Engineer: The target is a bacterial S-adenosylmethionine decarboxylase proenzyme: MQAVWRSARDWIVGIFAPATRAVAHPLQQRFEYEIAPRSLRQDDSRTLGTHLLVELYGCNGRTLERVAYVEKALVQAAHESNAHIVSHFFHEFEPYGVSGVVVIEESHYTIHTWPEHRYAAIDLFFCSETVDAERALEVLRRAFEPEHIDVMLIRRGVLDKTPG

The starting nanobody, numbered sequentially along its chain, is: EVQLLESGGGEVQPGGSLRLSCAASGSSSNLLFMSWYRQAPGKQREWVSTILGERFTIYAESVKGRFTISRDNAKNTLYLQMSSLRAEDTAVYYCARLLRFSDRSPGEPLYWGQGTLVTVKP

Predicted complex (target, then binder):
Amino acid sequence: MQAVWRSARDWIVGIFAPATRAVAHPLQQRFEYEIAPRSLRQDDSRTLGTHLLVELYGCNGRTLERVAYVEKALVQAAHESNAHIVSHFFHEFEPYGVSGVVVIEESHYTIHTWPEHRYAAIDLFFCSETVDAERALEVLRRAFEPEHIDVMLIRRGVLDKTPG
Amino acid sequence: EVQLLESGGGEVQPGGSLRLSCAASGSSSNLLFMSWYRQAPGKQREWVSTILGERFTIYAESVKGRFTISRDNAKNTLYLQMSSLRAEDTAVYYCARLLRFSDRSPGEPLYWGQGTLVTVKP
């Protein structure tokens, strides 16, 4: 089975505006509403934060079921990535599945699991270069044992350069 | 301006080893994905491996266990250590920088090297 993922631009359009590009014409006239135009630029513009959207496919479904394991994994990812945990909250669904957030001084990490689809959606959002995001990804890969990983990097809070 | 320059290609016997290098200029971010791709004659470009930073690595199934991607951020250089080479590894190897990766399909590279030829003799 071929992977269903497409280019980063296709993925972003699917998240924000699959129908809204056509339906959002009136909104675009009143707001700056382009799908992530600044967030996808690869230049020296200053950014306030970095956001990794992480897709874990073909996970060990048992690791995705209960809050005790999922919380431990995401908290460990925050700790090992040199993020400074402020608080965290996790919810376990019936019959299984977890949604949670770890608030860090550098922003936050989030997760939502679908054990029945062997899938987890993860956000690693941070504002400091001291955050070791690659270490966080290694922790999560080990914890959930995905067969396939898609990651997209989004620049958040892109500030225009000042001439001179 | 950003430039990617591959080197280290050449001819090698089956079972042999080569180390490819990709020198990058104009970037120091360790959060950008760096990848190796290859294109055999008459074939479509195919993804080989991707690294984020210096440690987070993913490989195509056809090279897993035989190839090792690495990156030295201090030198702004990407490497591909190839071992146990086979005839089907013959290709032009390209390094690339990209915003996204998937272990199922190539992304859209933002910057693309000139390529270095690897030939595994029959």

Analyst: Every structure and effect on binding here is a prediction, presumably a reasonable guess, and none is a measurement.

Engineer: How does the binder fare with F33Y/G53L/D103E/R104S?

Analyst: It is a far poorer predicted binder than the start, which remains the incumbent. Originally, F33 in CDR1 rests on target V151 and L153, G53 in CDR2 grazes target E134, and D103 and R104 in CDR3 hydrogen-bond to target H148. The variant cannot be placed reliably, and no single swap can be blamed.

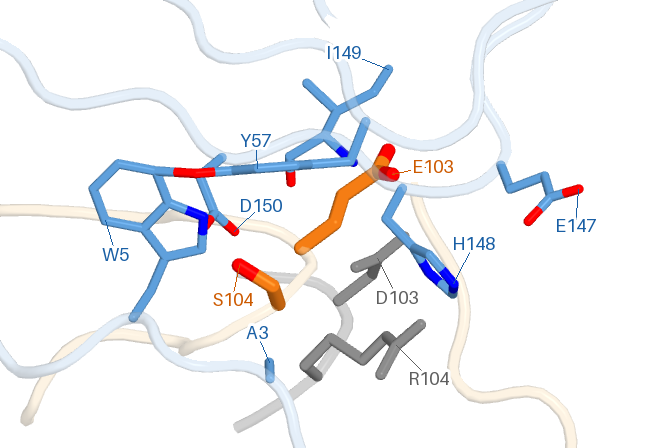
D103E and R104S are shown near target H148, I149 and D150, with old side chains gray, new ones orange and target residues blue. Only one of the repeated predictions is pictured each time, with dashes for its possible hydrogen bonds; the text follows the consensus of the predictions, so the two can differ.

Engineer: What about R55N/F101L/R104Y/S105A?

Analyst: That too is a far poorer predicted binder, with no dependable pose. Asparagine lacks the charge behind the salt bridge from CDR2's R55 to target E134. In CDR3, F101 pairs backbones with target V151 and R104 bonds to target H148, while S105 has no regular partner. Several losses may add up.

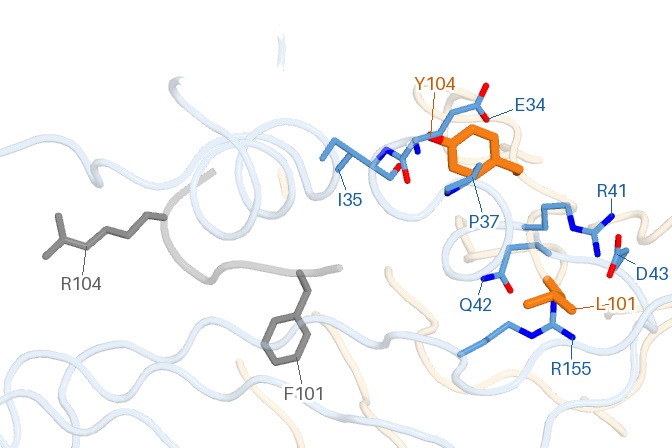
F101L and R104Y appear with target R41, Q42, D43 and R155.

Engineer: And I58F, in CDR2?

Analyst: It is an equally good predicted binder, more or less, so the incumbent stays. I58 has no lasting contact, and phenylalanine only brushes target R141. The pose moves, bringing binder R97 near the likewise positive target R155. The ring seems to find little to hold.

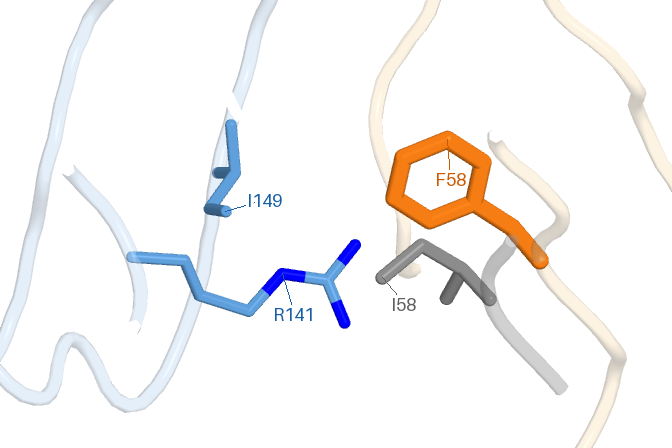
I58F is shown with target R141 and I149.

Engineer: What does F56R do in that loop?

Analyst: It makes a poorer predicted binder. F56 lies against L137, E138 and R141 on a target helix. The variant's placement is uncertain, but a flexible, positive side chain probably covers the leucine less well than a ring and may repel target R141.

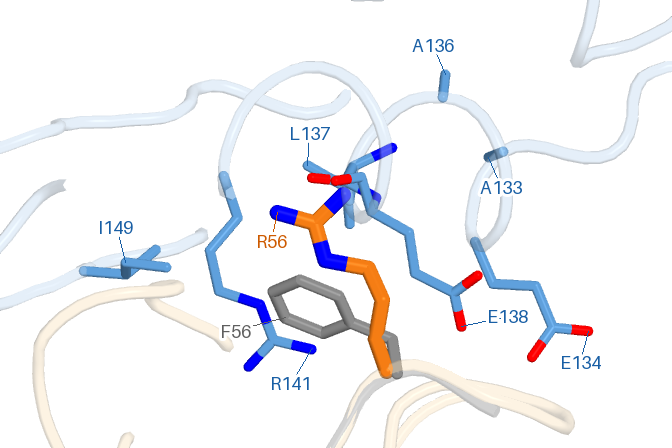
F56R is shown with target L137, E138 and R141.

Engineer: How about F33V/L99H/S102F/D103W?

Analyst: This design is a far poorer predicted binder and has no settled pose. It shrinks F33 and puts a polar ring at CDR3's L99, which leans on target L40. It also removes the side chains through which S102 and D103 hydrogen-bond to target D150 and H148. Their separate effects are unknown.

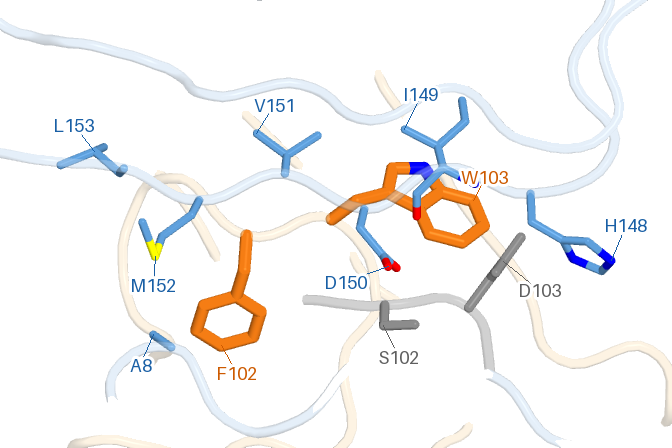
D103W and S102F appear with target H148, I149 and D150.

Engineer: What happens with S105E, in CDR3?

Analyst: It gives a better predicted binder and becomes the incumbent. Serine has no stable contact, while glutamate sits near target D150 in a shifted pose. Both are negative, which would normally be unfavorable, so the contacts do not explain the gain.

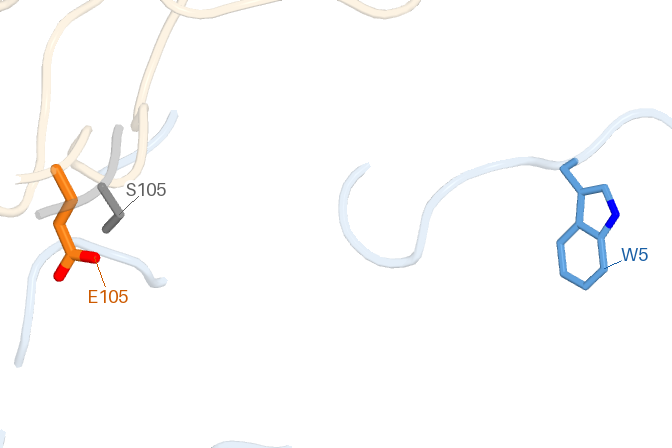
S105E is shown with target W5.

Engineer: With that carried forward, what about S102Y?

Analyst: The result is a far poorer predicted binder. In the starting design, this small CDR3 serine hydrogen-bonds to target D150. Tyrosine keeps a hydroxyl but holds it much farther out on a ring. Crowding against the target strand is plausible, though there is no trustworthy pose to confirm it.

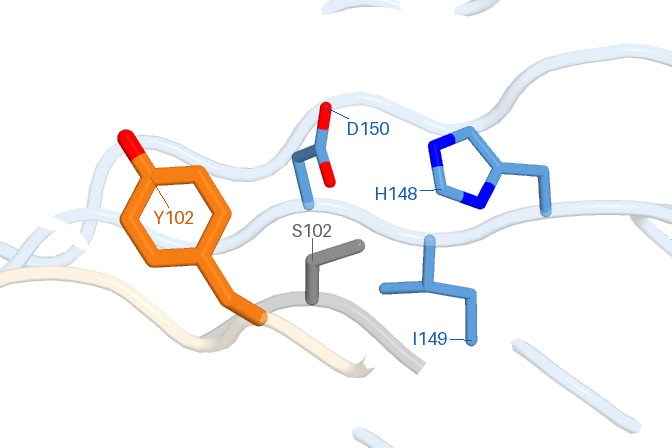
S102Y appears with target H148, I149 and D150.

Engineer: And S27K/S29D/R55E/Y111R?

Analyst: That is a poorer predicted binder, in an altered pose. In CDR1, S27K trades a hydrogen bond to target E129 for a glancing touch on target D44, and S29D loses its faint contacts. R55E keeps its backbone bond to target E134 but sets one negative charge beside another, a possible cost. CDR3's Y111 has no steady partner in this incumbent, and arginine merely skims target Q42.

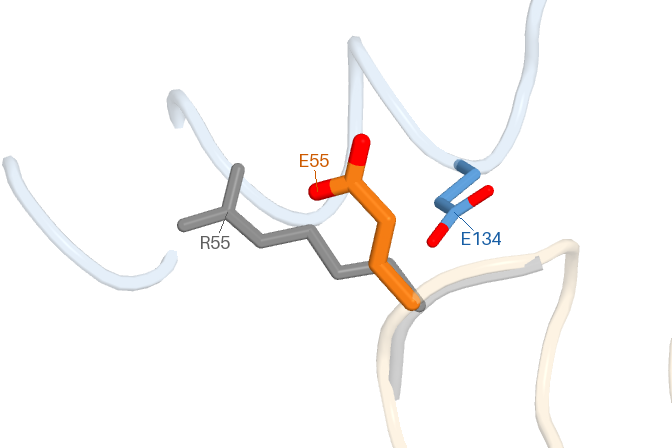
R55E is shown with target E134.

Engineer: How does L32Y/F33V/L99F/P106G fare?

Analyst: It is a far better predicted binder and takes over as incumbent. F99 keeps leucine's backbone pairing with target L153 and adds packing against target Q42 and M152, so the larger ring may fill that space better. In CDR1, Y32 and V33 touch only lightly where their predecessors pack around target L153. Position 106 in CDR3 stays out of contact.

As the pose adjusts, binder V2 meets target D43, binder L31 meets target L52, and binder N30 gains a backbone hydrogen bond with target E129. Binder L52 leaves target L137, and binder S102 loses its bond to target D150. The credit belongs to the swaps as a group.

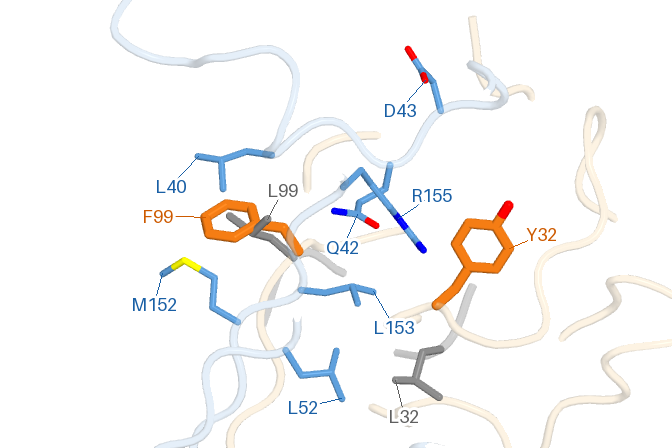
L99F and L32Y appear with target Q42, M152, L153 and R155.

Engineer: From there, what about G26Y/L52Y/E54H/R97Q?

Analyst: It comes out a far poorer predicted binder, without a reliable placement. In the incumbent, G26 in CDR1 grazes target D44, while in CDR2, L52 rests on target V151 and E54 makes a backbone bond with target E134. CDR3's R97 bonds to the backbone of target Q42. Added bulk or the loss of that arginine could be responsible.

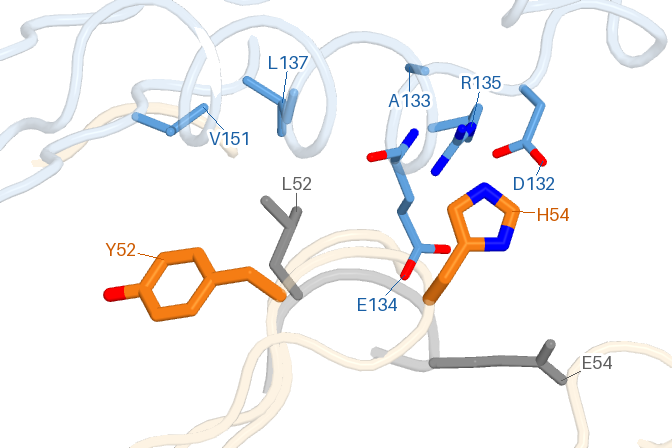
Binder swaps L52Y and E54H appear with target E134, L137 and V151.

Engineer: What does Y111T do?

Analyst: It yields a far poorer predicted binder. Y111, at the end of CDR3, now lies against target Q42, and the shorter threonine keeps no contact. The binder shifts, and although its Y32 settles onto target L153, its N30 and L31 lose backbone bonds to target E129 and R155. The tyrosine may help position the whole binder.

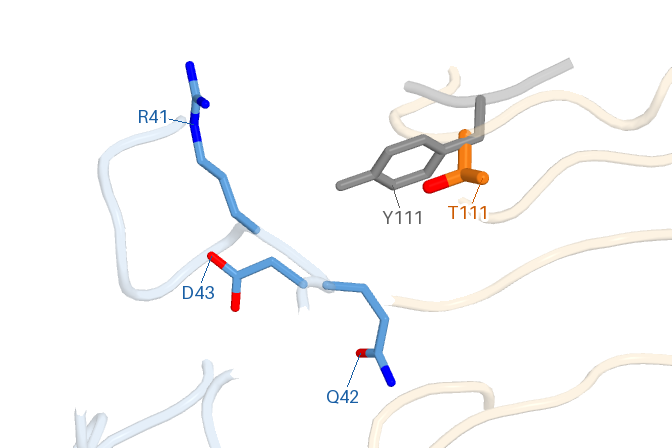
Y111T is shown with target R41, Q42 and D43.

Engineer: And L110W, next door?

Analyst: This is also a far poorer predicted binder. Leucine sits against target Q42, whereas tryptophan lies on target L40 and R41. Binder Y111 comes off target Q42, binder F56 comes off target E138, and binder N30 loses its backbone bond. The new packing apparently cannot repay those losses.

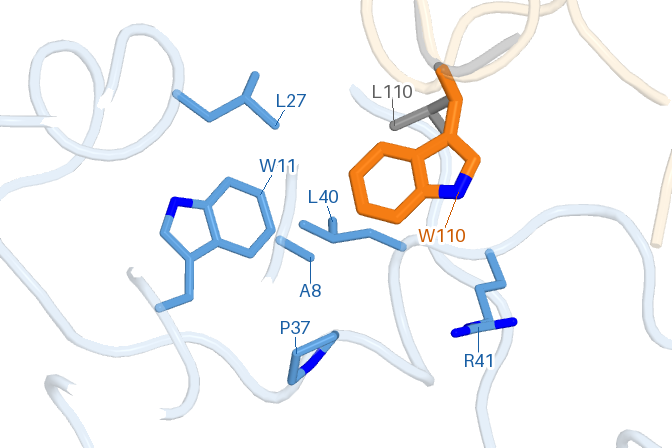
L110W appears with target P37, L40 and R41.

Engineer: How about Y111H?

Analyst: Histidine makes a far poorer predicted binder. It only brushes target R41 and D43, where tyrosine packs against target Q42. In the changed pose, binder R97 also releases that glutamine, and binder N30 loses its backbone bond. A smaller, more polar ring seems an inadequate substitute.

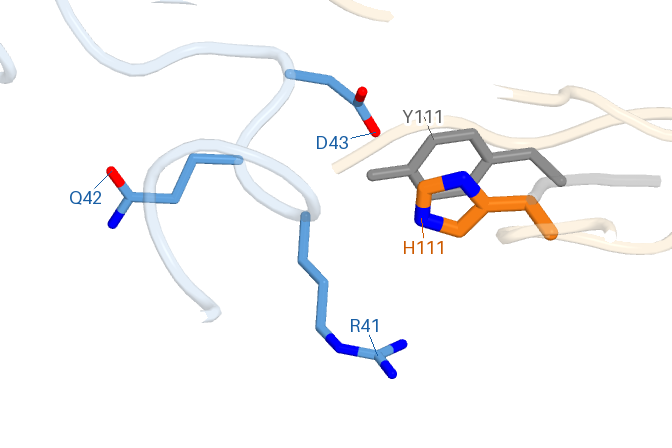
Y111H is shown with target R41, Q42 and D43.

Engineer: What comes of S29Q/L52F/L98S/D103Q?

Analyst: A far poorer predicted binder, despite new contacts. Q29 hydrogen-bonds to target T47 and R155, and F52 moves from target V151 onto target L52, E134 and L137. Q103 preserves aspartate's contacts with target H148 and I149, while S98 loses a light touch on target Q42. The pose changes and binder N30 and L31 lose their backbone bonds, which may outweigh the gains.

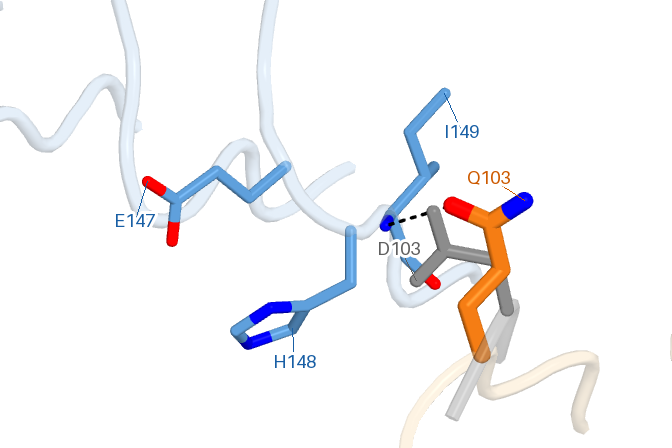
D103Q appears with target E147, H148 and I149.

Engineer: And Y111N?

Analyst: That design is a far poorer predicted binder. Asparagine finds no lasting partner, the pose moves, binder F99 leaves target Q42, and the same CDR1 backbone bonds disappear. Together with threonine and histidine, this suggests that the position needs tyrosine's reach and broad face.

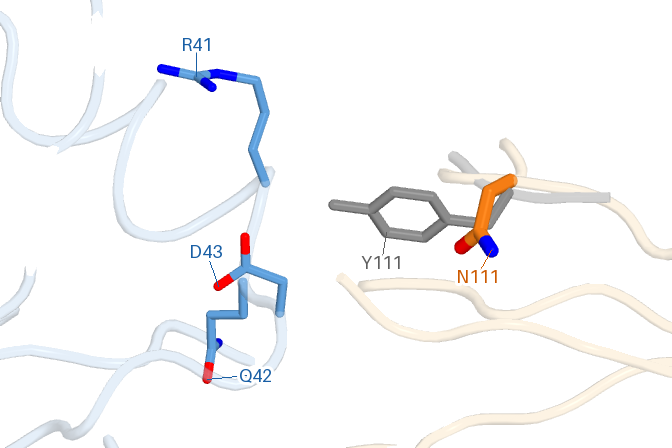
Y111N is shown with target R41, Q42 and D43.

Engineer: What about G26I/Y32A/F56W/L110K?

Analyst: It is a far poorer predicted binder whose position is unresolved. G26 and Y32 make only light contacts, but F56 covers target E134, L137 and E138, and L110 meets target Q42. Enlarging the ring or replacing leucine with a charge might disturb that packing, though neither swap is isolated.

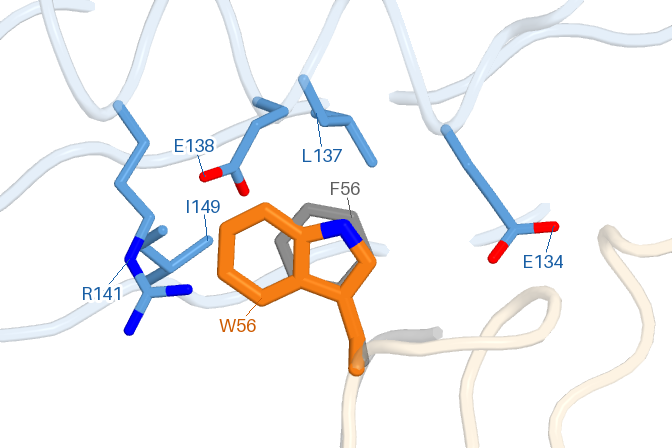
F56W appears with target E134, L137, E138 and R141.

Engineer: How does L98F fare?

Analyst: The swap produces a far poorer predicted binder with no credible pose. L98 hardly reaches target Q42, so its contacts do not account for the drop. A ring here might distort CDR3 itself.

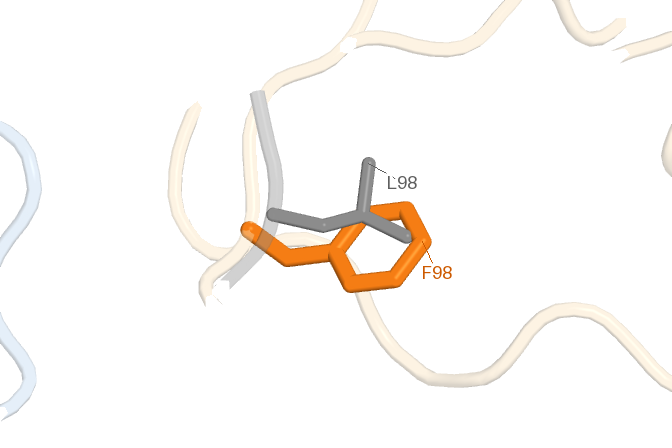
L98F is shown with no target residue close enough to draw.

Engineer: And L31W/G53Y/R55Q/S102Q?

Analyst: This is a far poorer predicted binder, and it cannot be placed with confidence. In the incumbent, L31 nestles against target L52 and L153, and R55 forms salt bridges with target D132 and E134. G53 skims target E134, and S102 skims target I149 and D150. Both the added bulk and the lost charge are plausible causes.

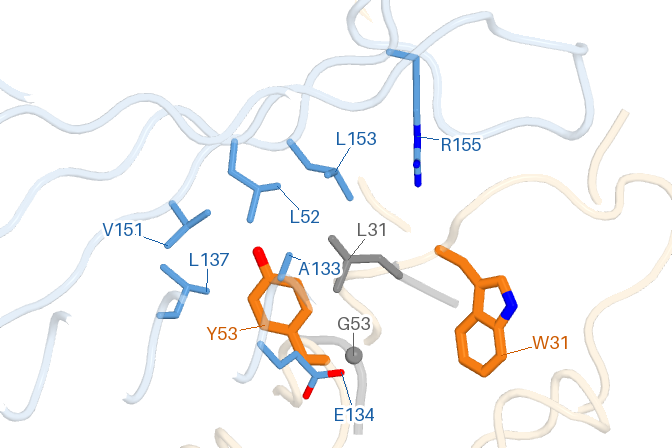
L31W and G53Y appear with target L52, E134, L153 and R155.

Engineer: Which design is best overall?

Analyst: The one carrying L32Y/F33V/L99F/S105E/P106G, a far better predicted binder than the start, with a confidently modelled interface: EVQLLESGGGEVQPGGSLRLSCAASGSSSNLYVMSWYRQAPGKQREWVSTILGERFTIYAESVKGRFTISRDNAKNTLYLQMSSLRAEDTAVYYCARLFRFSDREGGEPLYWGQGTLVTVKP

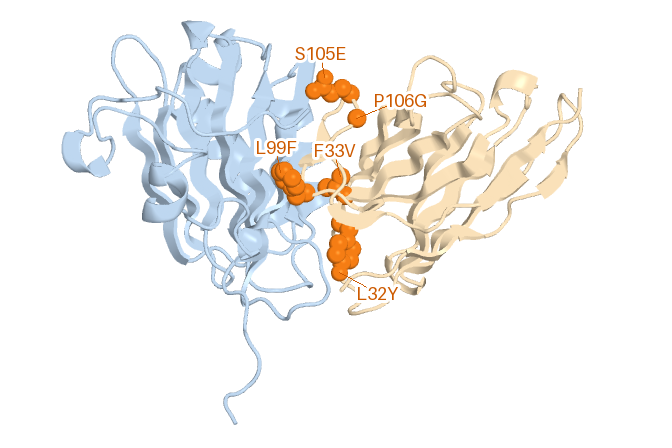
The whole complex shows the target in pale blue and the binder in pale orange, with side chains that differ from the start as orange spheres.

Engineer: What does this target want from a binder?

Analyst: The predictions favor a CDR3 that runs along the target strand, with F99, F101 and D103 pairing backbones with target L153, V151 and I149. Binder F99 adds aromatic packing, R100 offers a positive charge to target D150, and R104 lies on target H148. Target Q42 gathers binder R97, F99, L110 and Y111 around it, and single swaps support leucine at 110 and tyrosine at 111.

Around the target helix, they favor a positive R55 for target D132 and E134, and a phenylalanine at 56 over target L137. In CDR1, they favor a hydrophobic L31 against target L52 and L153, and a pose that keeps binder N30 bonded to target E129.

They disfavor bulky rings at binder 98, 102 and 110, arginine at 56, and smaller polar residues at 111. New contacts tend not to help predicted binding when they displace the existing hold on the target.